Researcher: The target is a cyclic nucleotide-binding domain-containing protein from Alphaproteobacteria, possibly just one domain of it. Its sequence is: MIAIMSDLLFERFLELAEREQSLPAGSALFRMDDPVLSLFLVIAGELRLVRALPDGFLLTLQRAGSASILAEASLFADRYHCDALAGEESIVRAVPITRAMAVLENDRALASALLRHLAGEVHRTRTRAEILSLKSVAARVSAWIACNGGVLPPKGRWHHVASEIAVTPEAFYRELARRR

The starting design is a 63-residue minibinder: MASFIEIQQEQNKQIARWLRRMLRKIDEEEKQREADGDDDDERRREDRELREQIMKFLALLGR

Structure prediction before any mutation:
């Protein structure tokens, strides 16, 4: 369970976090090229890390719901490489990068948890890149299904999958209908 | 697409630098414990496991 491994990181980072910050639906927590000073913990709601592709498609890189860590890769960058947008009214707490790094350097179990998390992200990113290299909607849908245990998310979440593989919701729905 | 790859590669370099600092810190702390005569089997196991994880991650990144 990915959530179990995030619990250790989340709880330790929560001890370092600043006061709560409210975000209206649709607002940005940070934008690409803003200087990195913090990572964030999602207390309530949902945030998405997004990046515009050259054709204007908004690719979802990460979704973070309640009790999730957002932008942990920012520990290792000077500037954010994407926008963070609130998908609904949300509450977050910032964790200063310097505090997070100090704790990581002095806690073996926490460092181990971060490494396991980062390795999972590397594998997911590589899988995403392979899917995006496929040219047809049918091929991308098949590849996503194969990489996700042969099971699709609940129907109300299908637009999230479409965003992850850079196809329109309409094309995604049409492809699934063809496979009946 | 080229800038996406370049950003990822720079981030990987920074992660690798941090992990190598961690390895040096583990080695230094082990030396200090040996010099102090501190025999801590659990700490030794934890250090070995973390060192192995770091090495696996560096290999995953090709570094």
């Amino acid at each position: 369970m990915i959530a179990i491994m995030s619990d250790l990181l989340f709880e330790r980072f929560l001890e370092l976090a600043e006061r709560e910050q409210s975000l209206p639906a649709g607002s940005a927590l940070f934008r690409m090229d803003d200087p990195v000073l913090s990572l964030f913990l999602v207390i309530a709601g949902e945030l998405r890390l997004v990046r515009a592709l050259p054709d204007g498609f908004l690719l979802t890189l990460q979704r973070a719901g309640s009790a999730s860590i957002l932008a942990e890769a920012s520990l290792f960058a000077d500037r954010y490489h994407c926008d963070a947008l609130a998908g609904e009214e949300s509450i977050v707490r910032a964790v200063p990068i310097t505090r997070a790094m100090a704790v990581l350097e002095n806690d073996r179990a926490l460092a181990s948890a971060l490494l396991r998390h980062l390795a999972g992200e590397v594998h997911r990113t590589r899988t995403r890149a392979e899917i995006l290299s496929l040219k047809s909607v049918a091929a991308r849908v098949s590849a996503w299904i194969a990489c996700n245990g042969g099971v699709l998310p609940p129907k109300g979440r299908w637009h999230h999958v479409a965003s992850e593989i850079a196809v329109t919701p309409e094309a995604f729905y049409r492809e699934l209908a063809r496979r009946r | 697409m080229a800038s996406f790859i370049e950003i990822q590669q720079e981030q990987n370099k920074q992660i690798a630098r941090w992990l190598r600092r961690m390895l040096r810190k583990i080695d230094e702390e082990e030396k200090q414990r040996e010099a102090d005569g501190d025999d801590d089997d659990e700490r030794r196991r934890e250090d070995r496991e973390l060192r192995e994880q770091i090495m696996k991650f560096l290999a995953l990144l090709g570094r």

Where does it sit?

Modeller: Its two helices lie against a mostly helical surface running from about Met101 to Ala129 of the target, with Phe76 and His81 alongside. Residues numbered above 63 are the target's, and lower ones are the binder's unless I say otherwise. All structures and binding changes here are computed by a model that assesses predicted interfaces, not measured. Each mutant is built on and compared with the incumbent, the best design so far.

Researcher: What does S3T+I26L do?

Modeller: Predicted binding is about unchanged, so the starting design stays. In the opening loop, Ser3 grazes the target's Arg51, whereas threonine rests on the target's Leu53. Position 26 only brushes Arg108 with either side chain. Both changes appear peripheral.

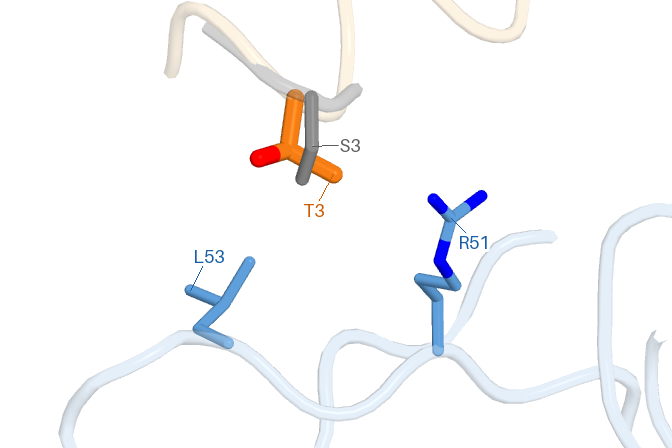
S3T near the target's Arg51 and Leu53, with the old binder laid onto the new pose, the old side chain gray, the new one orange and target residues blue. Throughout, dashed lines are the polar contacts of just the one model drawn; only those that persist from model to model count as bonds in the text.

Researcher: And I7V+I15T+L61F?

Modeller: That mutant is far less likely to bind, by the model. In the first helix, Val7 still meets His81 and Thr15 still meets Phe76. Near the second helix's end, Phe61 loses leucine's light touch on Val122. Smaller side chains at 7 and 15 may bury less greasy surface, but these modest shifts hardly explain so large a drop.

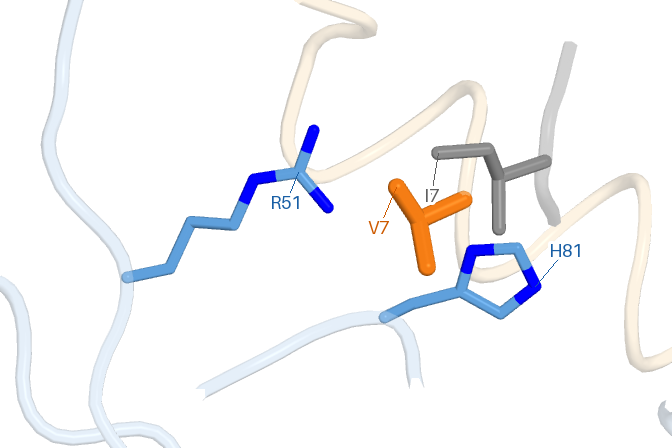
I7V with the target's Arg51 and His81.

Researcher: How does I15H+R43T+L60F fare?

Modeller: It is a poorer predicted binder. His15 leaves Phe76 for Ala73 and Leu118, and Phe60 trades Ala119 for His123. Thr43 removes a positive charge near Arg108, which ought to be harmless. Polar histidine among nonpolar neighbours is one plausible cost.

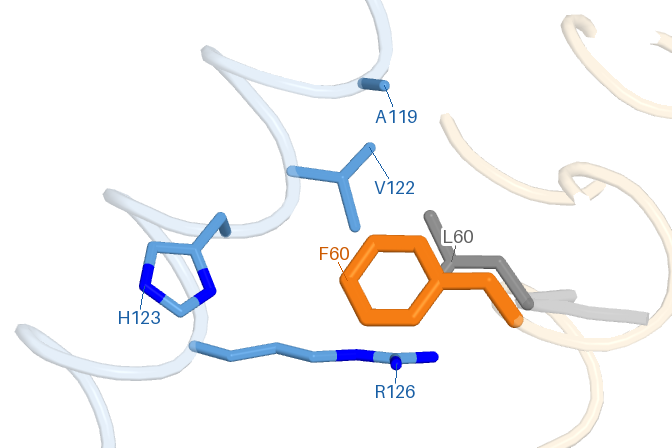
L60F with the target's Ala119, Val122, His123 and Arg126.

Researcher: What about R21E+M22I+L50V?

Modeller: It is predicted to impair binding. Glu21 replaces a salt bridge to Glu105 with a like charge, and Ile22 loses methionine's contact with that glutamate. In the second helix, Leu50 spans Arg108, Ala111 and Ser112, but the shorter valine reaches only Arg108. Any of these could contribute.

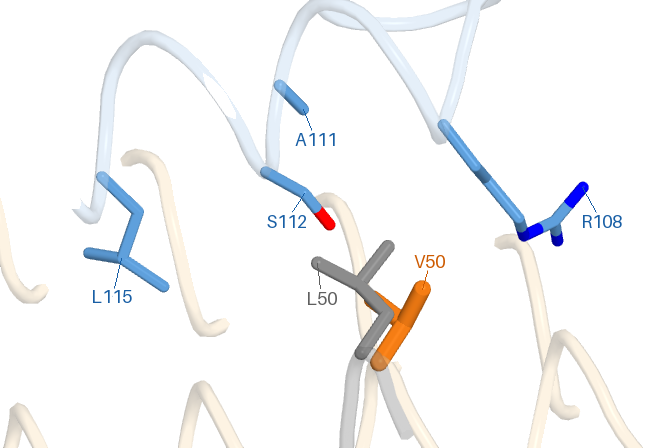
L50V with the target's Arg108, Ala111, Ser112 and Leu115.

Researcher: And R21A alone?

Modeller: Predicted binding is reduced. Alanine cannot form the salt bridge to Glu105, and Trp18, Met22 and Lys25 lose interactions with that glutamate too. The cost may lie in the loosening of this whole cluster.

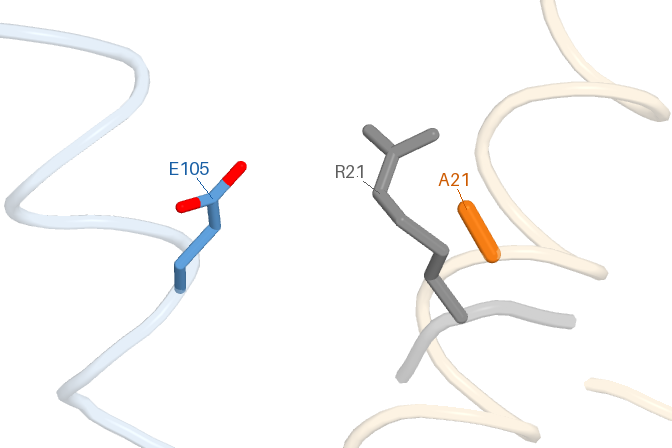
R21A with the target's Glu105.

Researcher: What happens with E29R+D47Y+L50A?

Modeller: The mutant is a much poorer predicted binder. Glu29 and Asp47 both form salt bridges with Arg108. Arg29 brings a like charge instead, while Tyr47 and Ala50 scarcely reach it. Stripping Arg108 of both its charge partners and its nonpolar cover probably explains the drop.

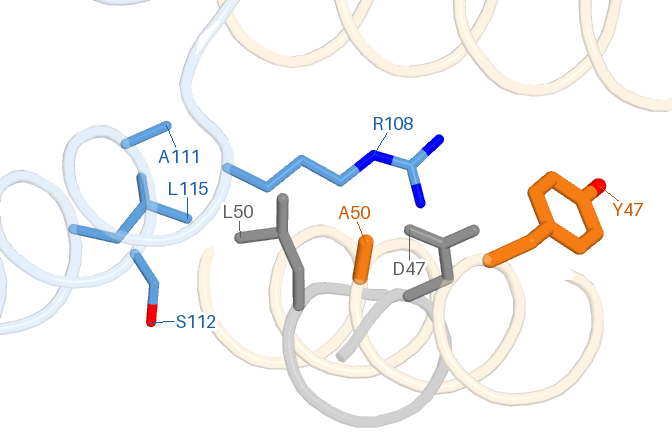
L50A and D47Y with the target's Arg108, Ala111, Ser112 and Leu115.

Researcher: And I7V+L19K?

Modeller: By the model, it is far less likely to bind. The complex is too uncertain for its contacts to be read. In the incumbent, Ile7 lies against His81 and Leu19 against Leu115, where lysine's charge would be awkward to bury. Yet both mutants containing I7V fall steeply, so I cannot blame lysine alone.

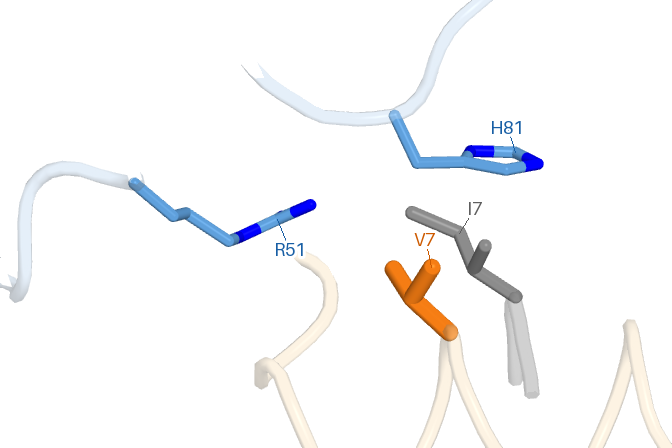
I7V with the target's Arg51 and His81.

Researcher: What comes of W18L+I26K+F57M?

Modeller: Predicted binding is reduced. Trp18 covers Phe76, Met101 and Leu114 and hydrogen-bonds to Glu105, whereas leucine keeps only Phe76 and Met101. Met57 retains Leu118 and Ala119 but gives up phenylalanine's reach to Leu115 and Val122. Lys26 adds positive charge near Arg108. The broad aromatic rings seem to cover this nonpolar surface better, though the effects are entangled.

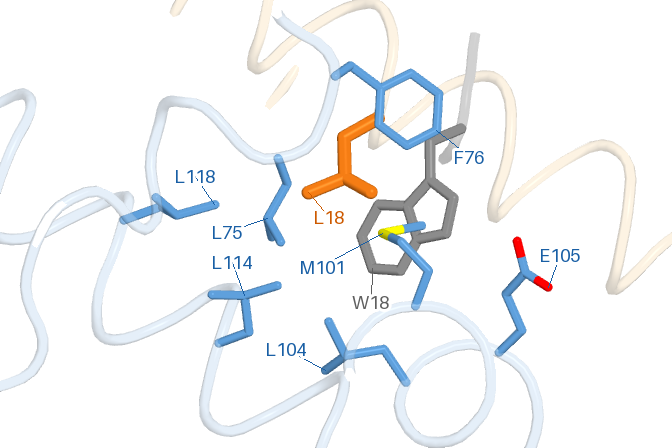
W18L with the target's Leu75, Phe76, Met101, Leu104, Glu105, Leu114 and Leu118.

Researcher: How about S3Y?

Modeller: It makes little difference to predicted binding. Tyrosine lies on the target's Leu53 and Pro54, while Ile5 gains Ala129 and Gln11 gains Ala73. Extra contact at this edge evidently need not help.

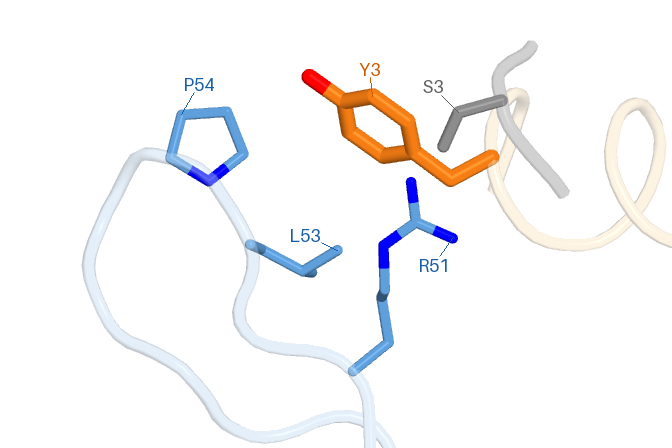
S3Y with the target's Arg51, Leu53 and Pro54, the old binder laid onto the new pose.

Researcher: And R21V+Q53H?

Modeller: The mutant is about as likely to bind, by the model. Val21 loses the salt bridge to Glu105. His53 keeps a hydrogen bond to Ser112, though not glutamine's bond to its backbone or contact with Leu115. Unlike with R21A, the neighbouring interactions with Glu105 survive, so the bridge itself may be dispensable, unless His53 compensates.

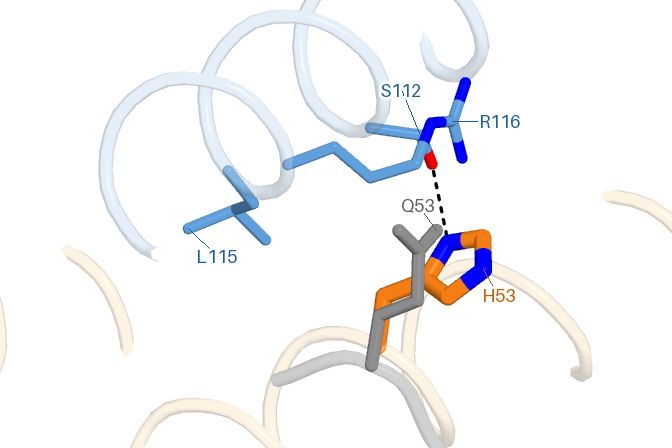
Q53H with the target's Ser112, Leu115 and Arg116.

Researcher: What does K25L do?

Modeller: Predicted binding is essentially unchanged. Lys25 hydrogen-bonds to Asn106 and the backbone of Glu105, while leucine simply leans on Glu105. Nonpolar contact seems an even trade for those bonds.

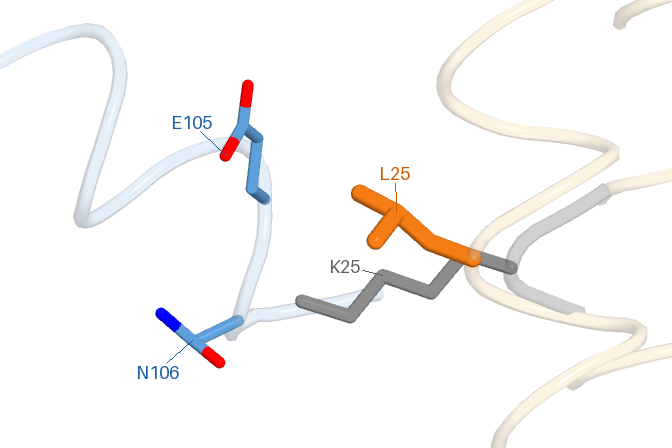
K25L with the target's Glu105 and Asn106.

Researcher: And F4L?

Modeller: It is predicted to improve binding, and this mutant becomes the incumbent. Phe4, early in the first helix, only skims the target's Arg51. Leucine sits loosely among the target's Leu61, Thr125, Arg128 and Leu132, and Ile5 gains Ala129. Removing the ring may let this end settle, but S3Y gains that same Ala129 contact without benefit, so the explanation is incomplete.

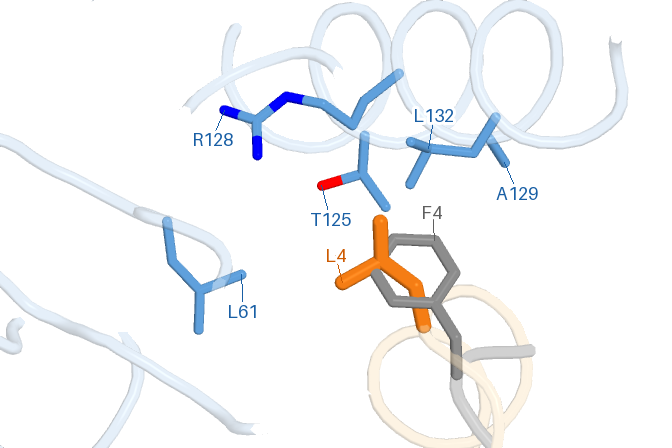
F4L with the target's Leu61, Thr125, Arg128, Ala129 and Leu132, the old binder laid onto the new pose.

Researcher: How does L61I+R63Q fare?

Modeller: It is a better predicted binder, so both changes are carried forward. Ile61 sits firmly against Val122, which leucine only grazes. At the tail, Gln63 gives up a backbone hydrogen bond to Arg126 but also removes a positive charge near it. Gln8 gains a hydrogen bond to the backbone of Glu121. Closer fit or less repulsion could be responsible.

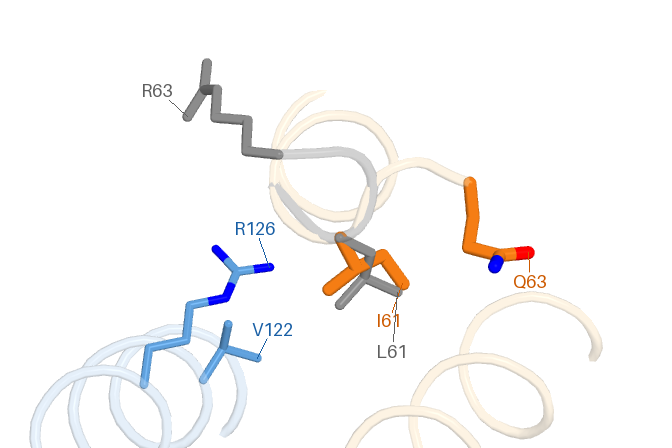
L61I and R63Q with the target's Val122 and Arg126.

Researcher: What about W18V+L60D?

Modeller: The mutant is less likely to bind, by the model. Val18 keeps Phe76 but loses Met101, Leu104, Glu105 and Leu114. Asp60 gains a salt bridge to Arg126 while leaving Ala119 and Val122. As with W18L, shrinking the tryptophan is a likely cost, and the new bridge does not rescue the mutant.

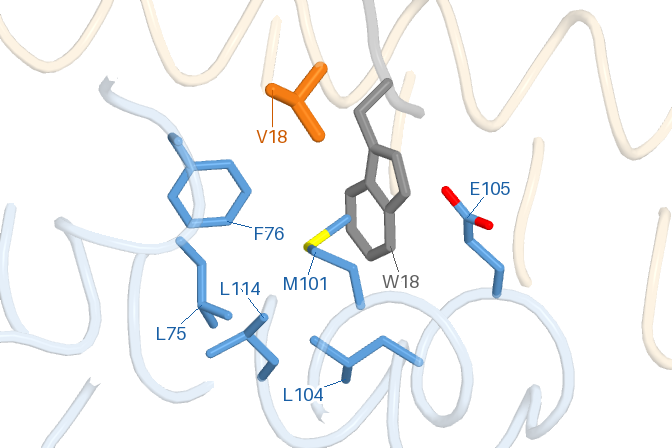
W18V with the target's Leu75, Phe76, Met101, Leu104, Glu105 and Leu114.

Researcher: And M22Y+F57W+L60Y?

Modeller: Predicted binding is greatly reduced. Tyr22 extends methionine's reach from Glu105 to Leu104, Arg108 and Ala111, adding hydrogen bonds to the target's backbone. Trp57 bonds to the backbone of Leu115 but loses Ala119 and Val122. Tyr60 loses Ala119 and the backbone bond to Arg126. The bulkier rings may keep the second helix from seating closely, outweighing any gain at 22.

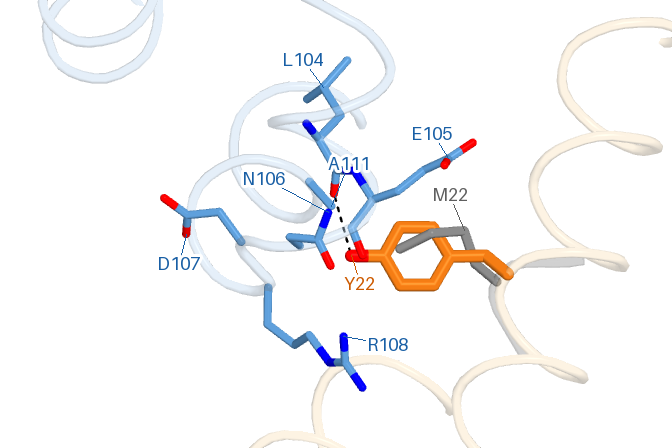
M22Y with the target's Leu104, Glu105, Asn106, Asp107, Arg108 and Ala111.

Researcher: What happens with L4E+D47N+L50W?

Modeller: By the model, this mutant is more likely to bind, and it becomes the incumbent. Glu4 replaces leucine's loose contacts with a salt bridge to Arg128 and a firm contact with Thr125. Trp50 keeps Arg108, Ala111 and Ser112 and adds Leu115. Asn47 turns a salt bridge with Arg108 into a hydrogen bond, and Glu29 loses its bridge too. Those bridges therefore look expendable here, perhaps because tryptophan covers the arginine, though no single change can take the credit.

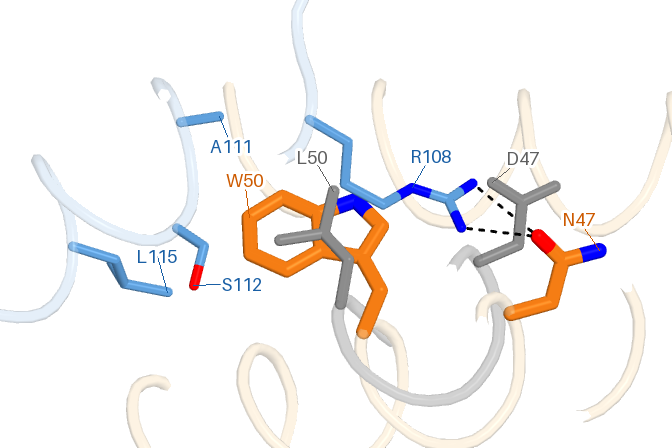
L50W and D47N with the target's Arg108, Ala111, Ser112 and Leu115.

Researcher: And R21H+R43G+L60T?

Modeller: Predicted binding is about unchanged, and the incumbent stays. His21 replaces the salt bridge to Glu105 with a hydrogen bond. Gly43 removes a like charge near Arg108, and Glu29 regains its bridge. Thr60 leaves Ala119 and Val122 but keeps the backbone bond to Arg126. Either leucine's contacts matter little or gains elsewhere offset them.

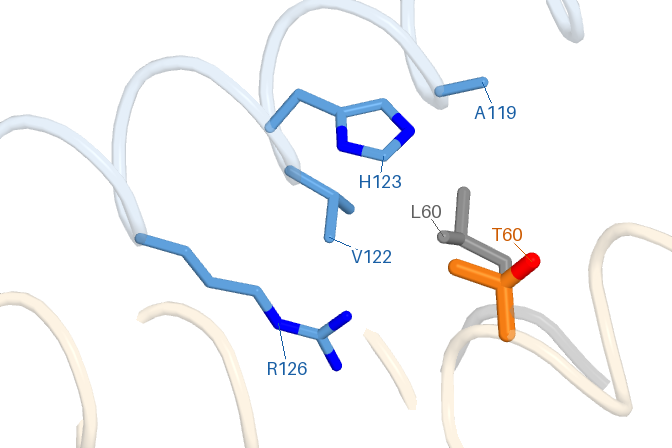
L60T with the target's Ala119, Val122, His123 and Arg126.

Researcher: Which design is best overall?

Modeller: The one carrying F4E+D47N+L50W+L61I+R63Q relative to the start. It is a far better predicted binder, with a confidently modelled interface. Its sequence is: MASEIEIQQEQNKQIARWLRRMLRKIDEEEKQREADGDDDDERRRENREWREQIMKFLALIGQ

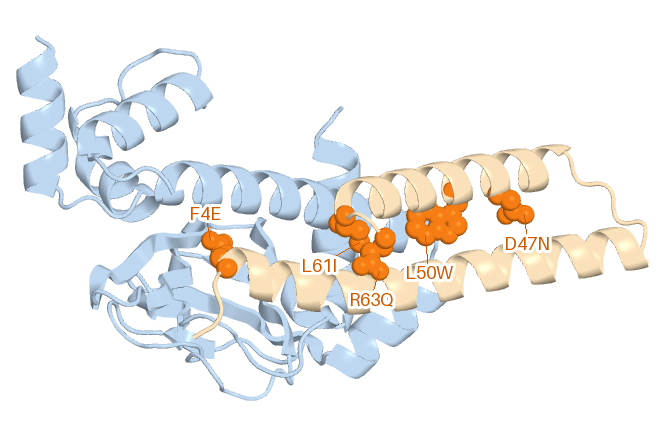
The whole final complex, with the target pale blue, the binder pale orange and side chains that differ from the start as orange spheres.

Researcher: So what does this target want from a binder?

Modeller: The predictions favor a nonpolar core, although most of the evidence comes from combined changes. Trp18 covers Phe76, Met101 and Leu114, Phe57 spans Leu115 to Val122, and a large side chain such as Trp50 lies across Arg108, Ala111, Ser112 and Leu115. Ile7, Ile15 and Leu19 appear worth keeping, and isoleucine seems to suit position 61.

Around that core, they favor polar partners for the target's charges: Glu4 for Arg128, Asn47 for Arg108, and arginine or histidine at 21 for Glu105, though valine there is tolerated alongside Q53H. Positions 3 and 25 accept the substitutes tried.

The predictions argue against shrinking 7, 18 or 50, making 15 or 19 polar, replacing Phe57, putting aromatic rings at 60, leaving only alanine at 21, and adding positive charge near Arg108.